Minibinder against a nitrilase/apolipoprotein N-acyltransferase family protein: mutation notes

The target is a protein annotated as nitrilase/cyanide hydratase and apolipoprotein N-acyltransferase; the sequence used may be only one domain of it. The binder is a 67-residue minibinder. Every structure and binding outcome on this page was computed by a structure prediction model, and none was measured.

Target sequence: MKSDLSERGETFREFWTERHLATLTTVRPDGTPHVVAVGVTVDFATGIARVITFRSSKKARMIKEAGEKGIPVAACQIDGPRWSTLEGRAVLREDPESVRDAENRYAARYRQPKPNPERVVIEITVTRVLGNA

Starting binder sequence: EFVFDEDNISVSELAARFGDNKDLAFIVLDFATNGDTLSDLKKYDLSPSERDEVEDFLKEIKKRASQ

Structure prediction before any mutation:
Amino acid sequence: MKSDLSERGETFREFWTERHLATLTTVRPDGTPHVVAVGVTVDFATGIARVITFRSSKKARMIKEAGEKGIPVAACQIDGPRWSTLEGRAVLREDPESVRDAENRYAARYRQPKPNPERVVIEITVTRVLGNA
Amino acid sequence: EFVFDEDNISVSELAARFGDNKDLAFIVLDFATNGDTLSDLKKYDLSPSERDEVEDFLKEIKKRASQ
């Protein structure tokens, strides 16, 4: 069941709106963790977090192989004493509308991404939130 | 040609190298996000000193990956 993040406090909203480096944790097919740096955007009303990448990246390939079921993932931000982790289930979206939407969200939080016909988006349905922010 | 991805770019190295200058860290992150190569650096609008810093870091990553 996805979380409605709009009811969390302003500190949470601010932390996920300010520009921060995040990590994305996934689990490799052999069971080992994969943790890499990503940019994340959060839609607080829908509880969807988004990470843009390219279709041949390792994280995109792992998620695509899981199909519509997706895989469990976690996205974490740490800034000194502040931290927040979004846990959820990720699926890969490759359709132009989803990609364009994710690119626009990324641009608003971070930077306008360069054109990339290989761009895809990881959509995370957030199910649990940890942290003090 | 060497293609940057998330496995080449360490979160701890980004933080250590660029510290609180997150603009440059996010540009380096874009290389992993886009699957860029060194030749793509010219597409980024950077000051000369910013370009040198990012290029040096990317070259270190590439050199390490080829060992």

The site on the target combines a greasy strand surface with a basic rim. Target strands supply A22, T23, A37, V38, I52 and F54, along with R28, H34 and R119. Target helices supply K58, K59, Y106 and Y110, and loops add R19, L21, R111, P113, K114 and N116. In the starting model, the binder's N-terminal loop was acidic: D5 lay against target F54, E6 formed a salt bridge with K59, and D7 formed one with K58 and a hydrogen bond to H34. From binder helix 1, V11 covered T23 and A37, and L14 met L21. Helix 2 carried most of the rest: D23 paired with R19, F26 sat among R19, H20, L21 and Y110, L29 covered A37 and V38, D30 hydrogen-bonded to Y106, T33 met I52, and N34 bonded to N116 and R119.

Trial 1. Evaluated A32V, on binder helix 2. This binder was predicted to bind more strongly than the starting design, so the mutation was carried forward. Residue 32 only grazed target F54 before and after. The one other recorded change was that L29 now also touched L21. The larger nonpolar side chain may suit this greasy stretch, but the contacts explain little of the gain.

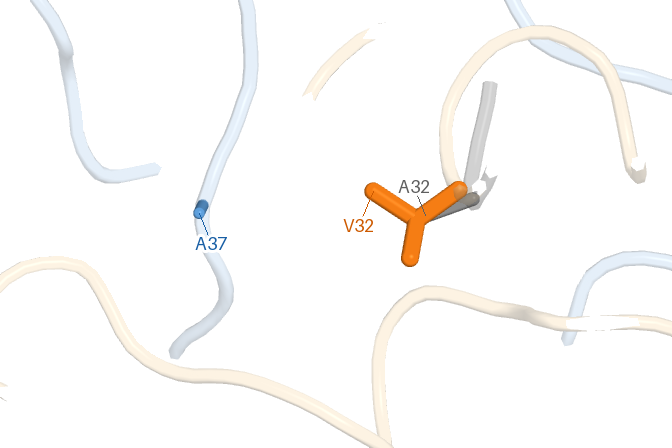
Close-up of A32V, with the old side chain in gray, the new one in orange and target residue A37 in blue. Here and below, any dashes link polar atoms that lie close in one sampled model; a bond that most other predictions lack is treated as absent in the text.

Trial 2. As for V11A, on helix 1, the binder was predicted to end up binding worse, and the mutation was dropped. V11 had covered target L21, T23 and A37; A11 kept only A37. Elsewhere, D7 lost its salt bridge with K58 and L29 its contact with A37. The likely reason is size: alanine is too small to fill the space valine had filled.

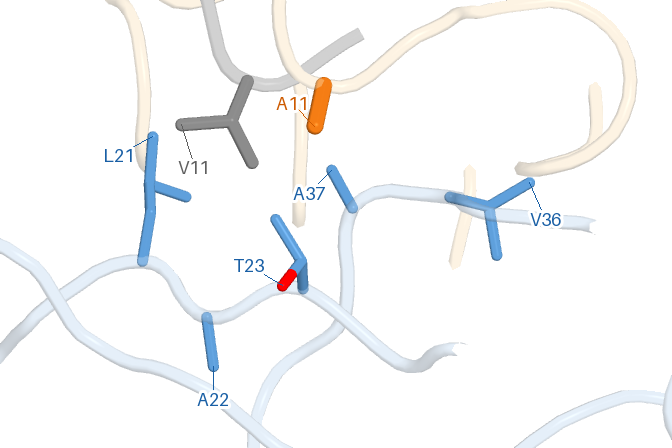
Close-up of V11A with target residues L21, A22, T23, V36 and A37.

Trial 3. The binder was altered by N34F, near the end of helix 2, and its predicted grip on the target was loosened. The best design so far stayed as it was. N34 had touched K114, hydrogen-bonded to R119, and made a backbone hydrogen bond to N116. F34 kept the backbone bond and met P113 and R119, but lost the side-chain bond to R119. Phenylalanine cannot replace that polar link, which may account for the result.

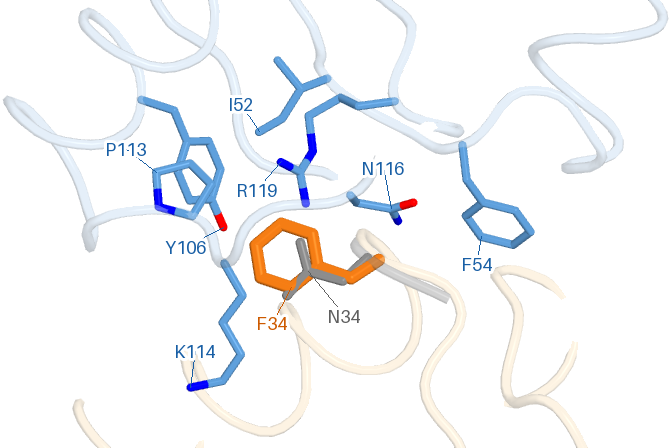
Close-up of N34F with target residues I52, F54, Y106, P113, K114, N116 and R119.

Trial 4. The F26Q, T33M variant, set against the best design so far, was predicted to be a much weaker binder of the target, and neither mutation was kept. Both positions are on helix 2. F26 had nestled among R19, H20, L21 and Y110, and T33 had touched I52 and Y106. The variant's placement was too uncertain for its new contacts to be read. Swapping an aromatic side chain for a polar one in a partly greasy pocket is a plausible cause, but the two mutations were not separated.

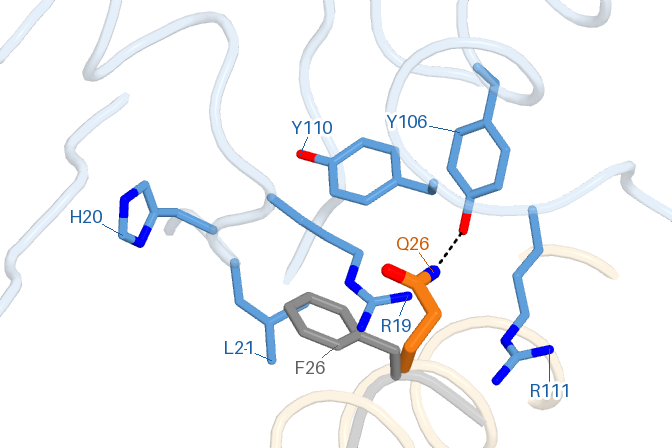
Close-up of F26Q with target residues R19, H20, L21, Y106, Y110 and R111.

Trial 5. The G35I variant of this binder was predicted to be a far weaker binder than the best design so far, and it was not kept. G35 sits in the loop just after helix 2 and had only brushed F54. The model did not settle on a reliable placement for I35, so no new contacts can be given. Glycine has no side chain and allows backbone shapes that isoleucine resists, so the loop itself may have been disturbed.

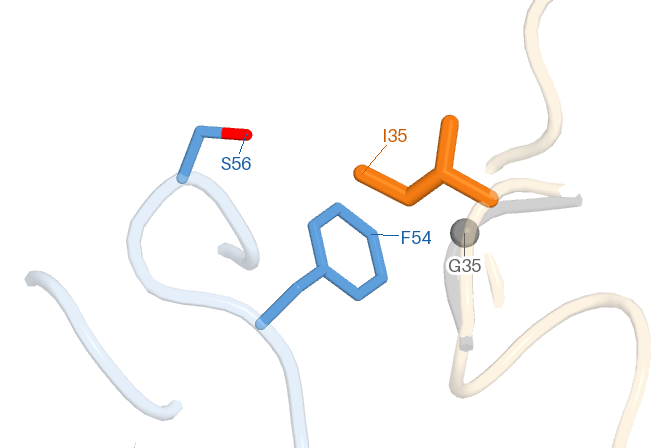
Close-up of G35I, the variant laid onto the earlier design's pose, with target residues F54 and S56.

Trial 6. Evaluated N34H, on helix 2. This binder was predicted to bind more weakly than the best design so far, which remained unchanged. H34 kept the contact with K114, the backbone hydrogen bond to N116 and the side-chain bond to R119, and it added P113. The losses were elsewhere: T33 left Y106, and D36 and D40 both lost salt bridges with K114. Losing those opposite-charge pairs may have outweighed what position 34 kept.

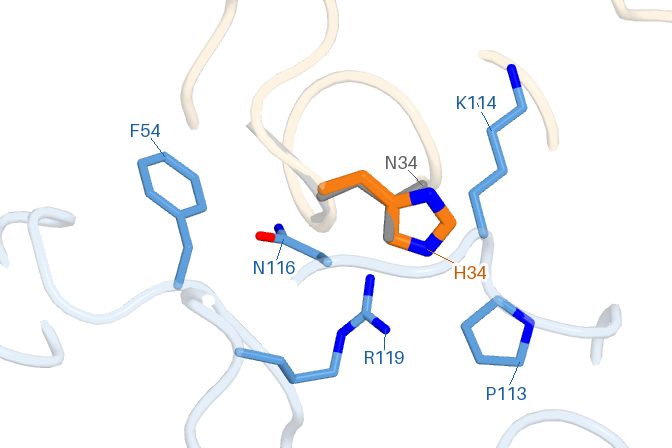
Close-up of N34H with target residues F54, P113, K114, N116 and R119.

Trial 7. As for E6Q, in the N-terminal loop, the binder was predicted to end up binding about as well as before, and the mutation was not carried forward. E6 had touched H34, V36, S57, K58 and K59, with a salt bridge to K59 and hydrogen bonds to the backbone of both lysines. Q6 stayed against K59 and hydrogen-bonded to K59, T53 and the backbone of I52. D7 moved its salt bridge from K58 to K59, while D30 lost one with R111 and L29 left A37. Glutamine has no charge but is still polar, so its new hydrogen bonds may have offset the losses.

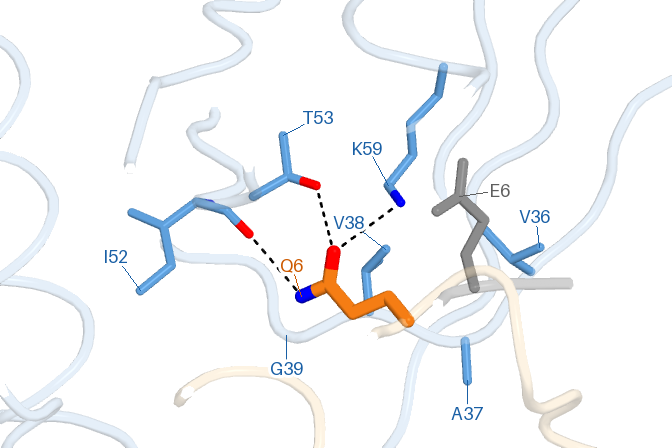
Close-up of E6Q with target residues V36, A37, V38, G39, I52, T53 and K59.

Trial 8. The binder was altered by E6D and N34F together, and its predicted grip on the target was loosened; neither was kept. D6 held the salt bridge with K59 and the contact with V36, but lost its hydrogen bonds to the K58 and K59 backbone and its contacts with H34, S57 and K58. F34 met Y106, P113 and R119, again without the side-chain bond to R119. V11 also left L21. Aspartate is shorter than glutamate and may reach less of the target, though the pair cannot be split.

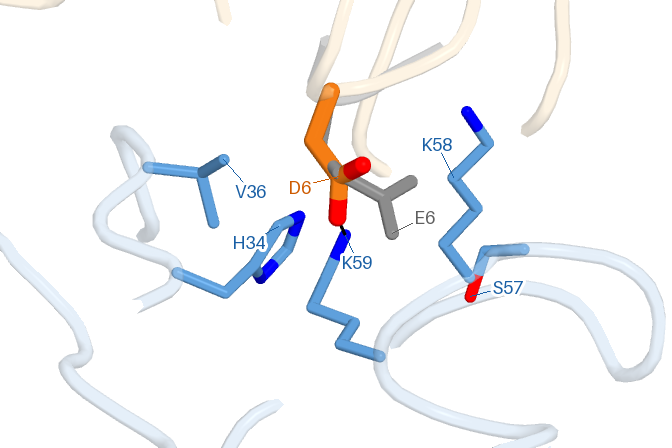
Close-up of E6D with target residues H34, V36, S57, K58 and K59.

Trial 9. The D23M, L29V variant, set against the best design so far, was predicted to be a much weaker binder of the target, and both mutations were dropped. On helix 2, D23 had formed a salt bridge with R19, and L29 had covered L21, A37 and V38. The variant's position on the target was not predicted reliably, so its contacts are unknown. Methionine cannot pair with arginine's charge, and valine is smaller than leucine; either change could have contributed.

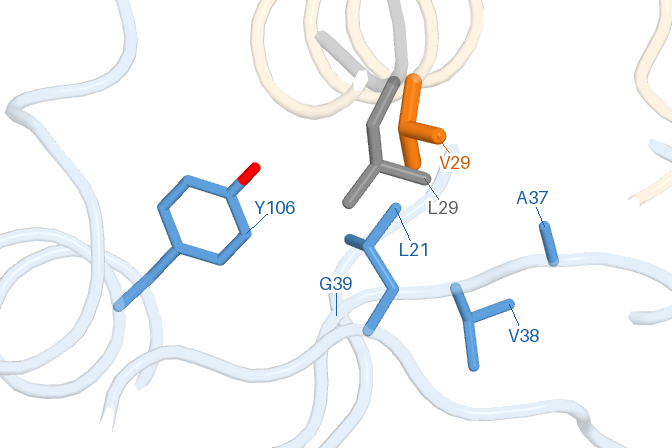
Close-up of L29V with target residues L21, A37, V38, G39 and Y106.

Trial 10. The I27K variant of this binder was predicted to be a weaker binder than the best design so far, and it was not kept. I27, on helix 2, had just grazed R111. K27 leaned on R111 more fully, while Y44 lost its own contact with that residue. More contact did not help here, perhaps because lysine and arginine are both positively charged and repel each other.

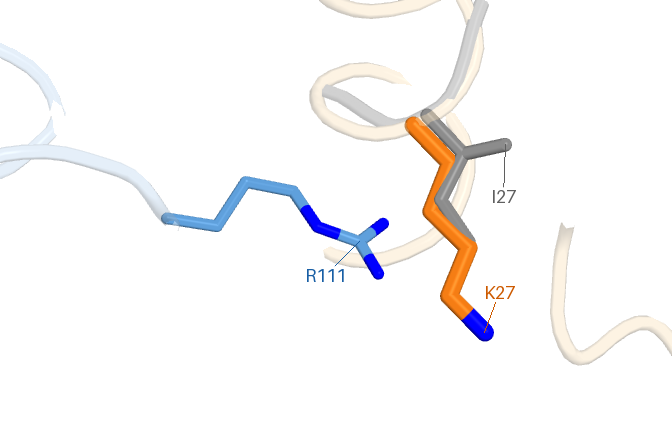
Close-up of I27K with target residue R111.

Trial 11. Evaluated V3A with D5E, both in the N-terminal loop. This binder was predicted to bind more weakly than the best design so far, which stayed as it was. Residue 3 had no lasting contact with the target before or after. D5 had rested on F54, whereas E5 only skimmed S57. N34 gained P113 and a hydrogen bond to the K114 backbone, but E6 lost its bond to the K59 backbone, D7 its salt bridge with K58, and L29 its contact with A37. The lost charge pair on K58 may have mattered, but the source of the drop was not isolated.

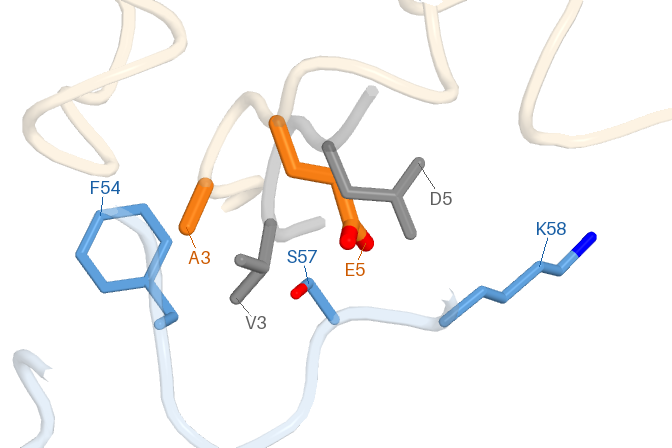
Close-up of V3A and D5E with target residues F54, S57 and K58.

Trial 12. As for F4Y with D7L, also in the N-terminal loop, the binder was predicted to end up binding worse, and neither was carried forward. Residue 4 grazed F54 in both versions. D7 had hydrogen-bonded to H34 and formed a salt bridge with K58; L7 only skimmed the two. Leucine has no charge to offer a lysine, which probably explains at least part of the loss.

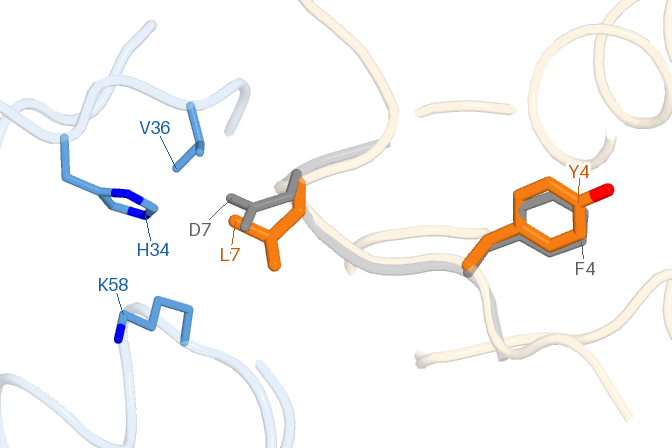
Close-up of F4Y and D7L with target residues H34, V36 and K58.

Trial 13. The binder was altered by D7E and V11F, and its predicted grip on the target was loosened, so both were dropped. E7 kept the hydrogen bond to H34 and the contact with K58, but not the salt bridge. F11 stayed on L21 and T23 and exchanged A37 for A22. Phenylalanine may be too large for this spot, but the trial does not separate it from D7E.

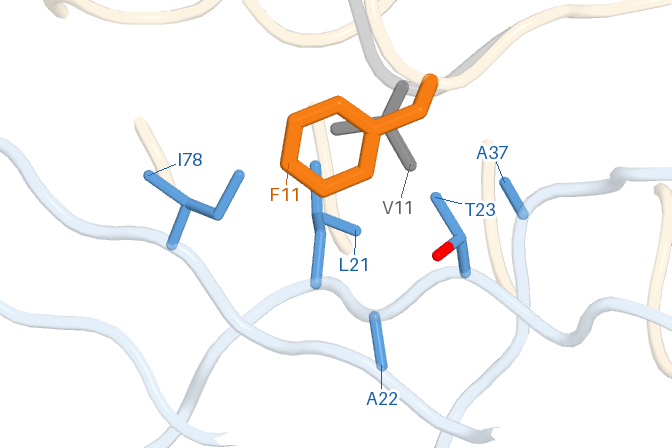
Close-up of V11F with target residues L21, A22, T23, A37 and I78.

Trial 14. The V11F, E55I variant, set against the best design so far, was predicted to be a far weaker binder of the target, and neither mutation was kept. F11 again exchanged A37 for A22. E55, on helix 4, had no lasting contact with the target, and neither did I55. Elsewhere, L29 left L21, D30 lost its salt bridge with R111, and T33 left Y106. The lost charge pair may have contributed, but the contacts do not show how much either mutation was responsible.

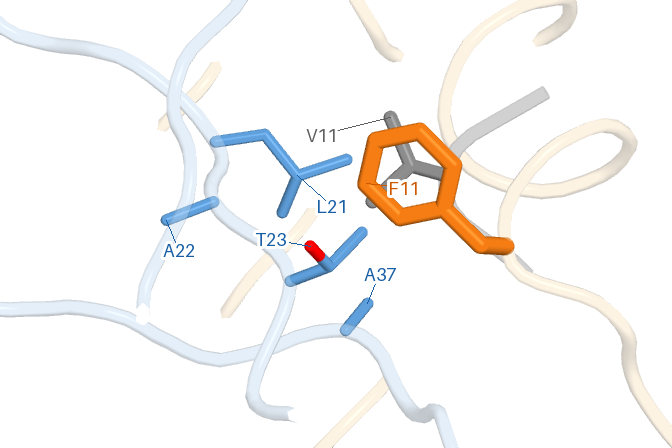
Close-up of V11F with target residues L21, A22, T23 and A37.

Trial 15. The D7E, V32I variant of this binder was predicted to be a stronger binder than the best design so far, and both mutations were carried forward. E7 kept the hydrogen bond to H34 and the contact with K58, and exchanged its salt bridge with K58 for one with R28. I32 grazed A37 as well as F54. K43 gained a backbone hydrogen bond to K114 and Y44 a contact with it, while D36 and D40 lost their salt bridges there. Glutamate keeps the negative charge that suits this basic patch, but the gain cannot be assigned to either mutation.

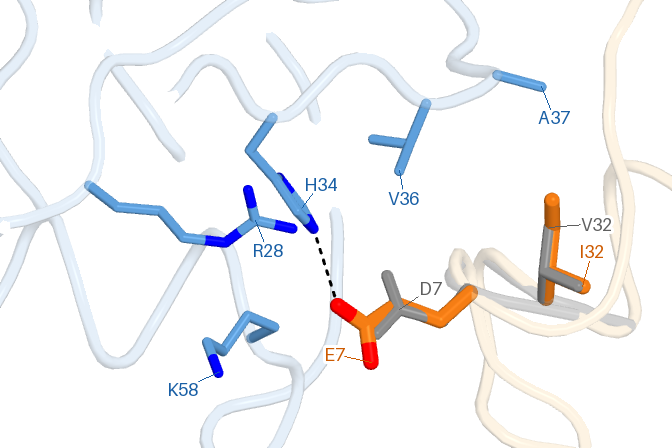
Close-up of D7E and V32I with target residues R28, H34, V36, A37 and K58.

Trial 16. Evaluated V11A with D30E. This binder was predicted to bind more weakly than the best design so far, and neither mutation was kept. A11 again held only A37, losing L21 and T23. On helix 2, D30 had hydrogen-bonded to Y106 and formed a salt bridge with R111; E30 kept the salt bridge but exchanged the Y106 bond for one to the K114 backbone. I27 left R111. Alanine's small size is a likely factor, though D30E may have added to the loss.

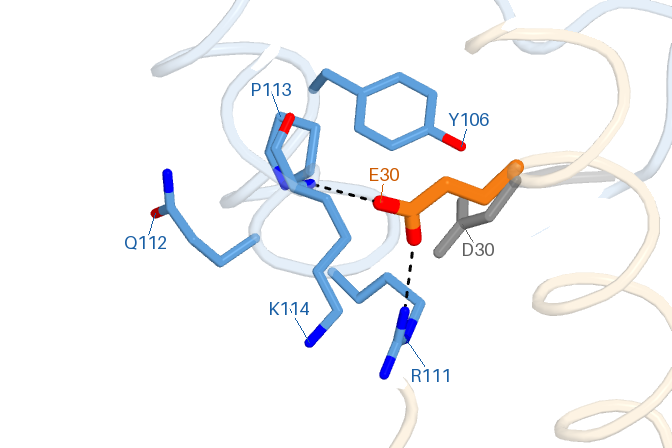
Close-up of D30E with target residues Y106, R111, Q112, P113 and K114.

Trial 17. As for E6D with F26S, the binder was predicted to end up binding worse, and the best design so far stayed as it was. D6 kept the salt bridge with K59 and the contact with V36, but lost the backbone hydrogen bonds and the contacts with H34 and K58. S26 gave up R19, H20, L21 and Y110 for a single hydrogen bond to R111. L29 and N34 picked up Y110 and K114, V11 gained V36, and K43 lost K114. Serine is too small to replace a phenylalanine's contacts, a likely cause that E6D may share.

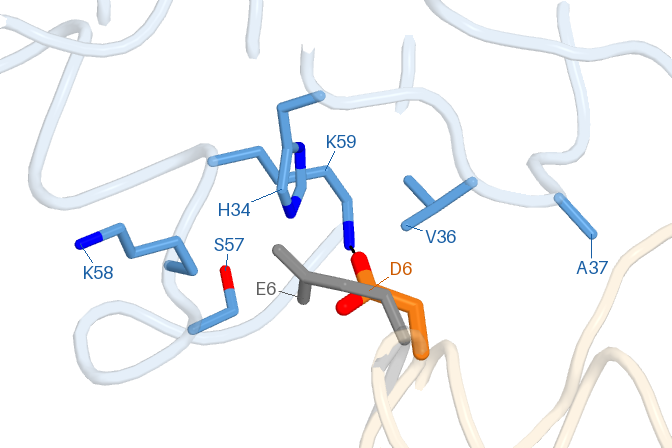
Close-up of E6D with target residues H34, V36, A37, S57, K58 and K59.

Trial 18. The binder was altered by D30E alone, and its predicted grip on the target was loosened; the mutation was dropped. E30 kept the salt bridge with R111, touched P113 and hydrogen-bonded to the K114 backbone, but lost the bond to Y106. The charge was unchanged, so the longer side chain, with its loss of Y106, is the likelier reason.

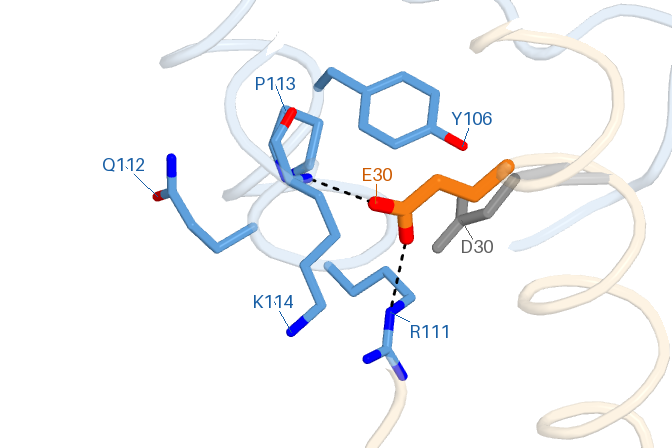
Close-up of D30E alone with target residues Y106, R111, Q112, P113 and K114.

Trial 19. The D5S, N34F variant, set against the best design so far, was predicted to be a much stronger binder of the target, and both mutations were carried forward. S5 only grazed F54, where D5 had rested, but V3 now lay against F54. F34 lost the hydrogen bonds to N116 and R119 and met Y106 and P113 instead. I27 left R111, and K43 and Y44 left K114. An aromatic side chain suits a tyrosine and a proline, but N34F had been predicted to weaken an earlier version, so the partner mutation or the changed background may matter. The contacts do not settle which.

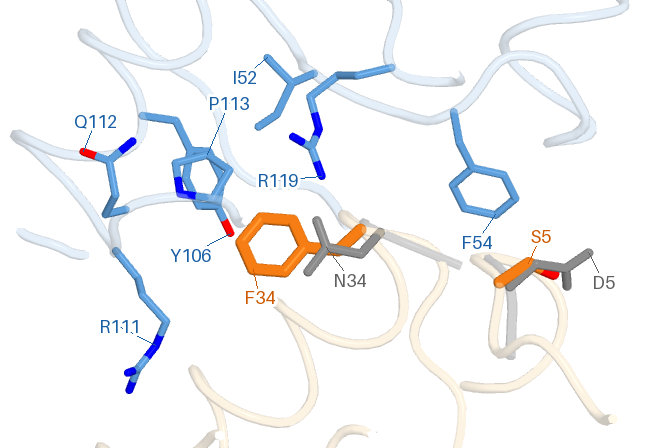
Close-up of D5S and N34F with target residues I52, F54, Y106, R111, Q112, P113 and R119.

The overall best was the trial 19 design, which differs from the start by D5S, D7E, A32I and N34F.

Final binder sequence: EFVFSEENISVSELAARFGDNKDLAFIVLDFITFGDTLSDLKKYDLSPSERDEVEDFLKEIKKRASQ

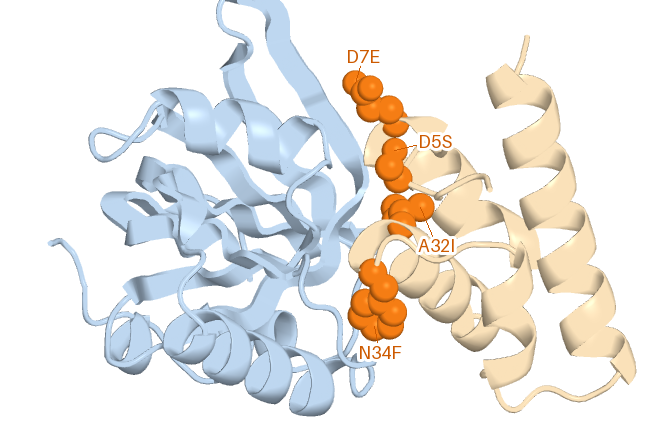
The whole final complex, with the target in pale blue, the binder in pale orange and the side chains that differ from the start as orange spheres.

What this target wants from a binder

The predictions favor an acidic N-terminal loop facing the basic rim. Position 6 should be glutamate, or glutamine at no clear cost; aspartate appeared only in weaker pairs. Position 7 should stay acidic, to serve H34 and the nearby K58 or R28. Glutamate there was part of one stronger pair and one weaker one, while the only leucine tried came in a weaker pair.

On the greasy strand surface, the predictions favor valine at position 11. Alanine was weaker alone, and phenylalanine was weaker in both pairs that held it. F26 fills the pocket formed by R19, H20, L21 and Y110, and both polar replacements came in weaker pairs. L29 covers L21, A37, V38 and Y110, and its one replacement, by valine, came in a much weaker pair. Position 32 accepted larger nonpolar side chains, with valine better alone and isoleucine better alongside D7E.

Around R111 and Y106, aspartate at position 30 is favored over glutamate, and a positive charge at position 27 is best avoided. D23 pairs with R19, and its only replacement came in a much weaker pair. G35 is best left as glycine.

Position 34 depends on context. Phenylalanine was weaker alone and with E6D, yet much stronger alongside D5S in the later background, so it is best tested with its partners rather than treated as a rule.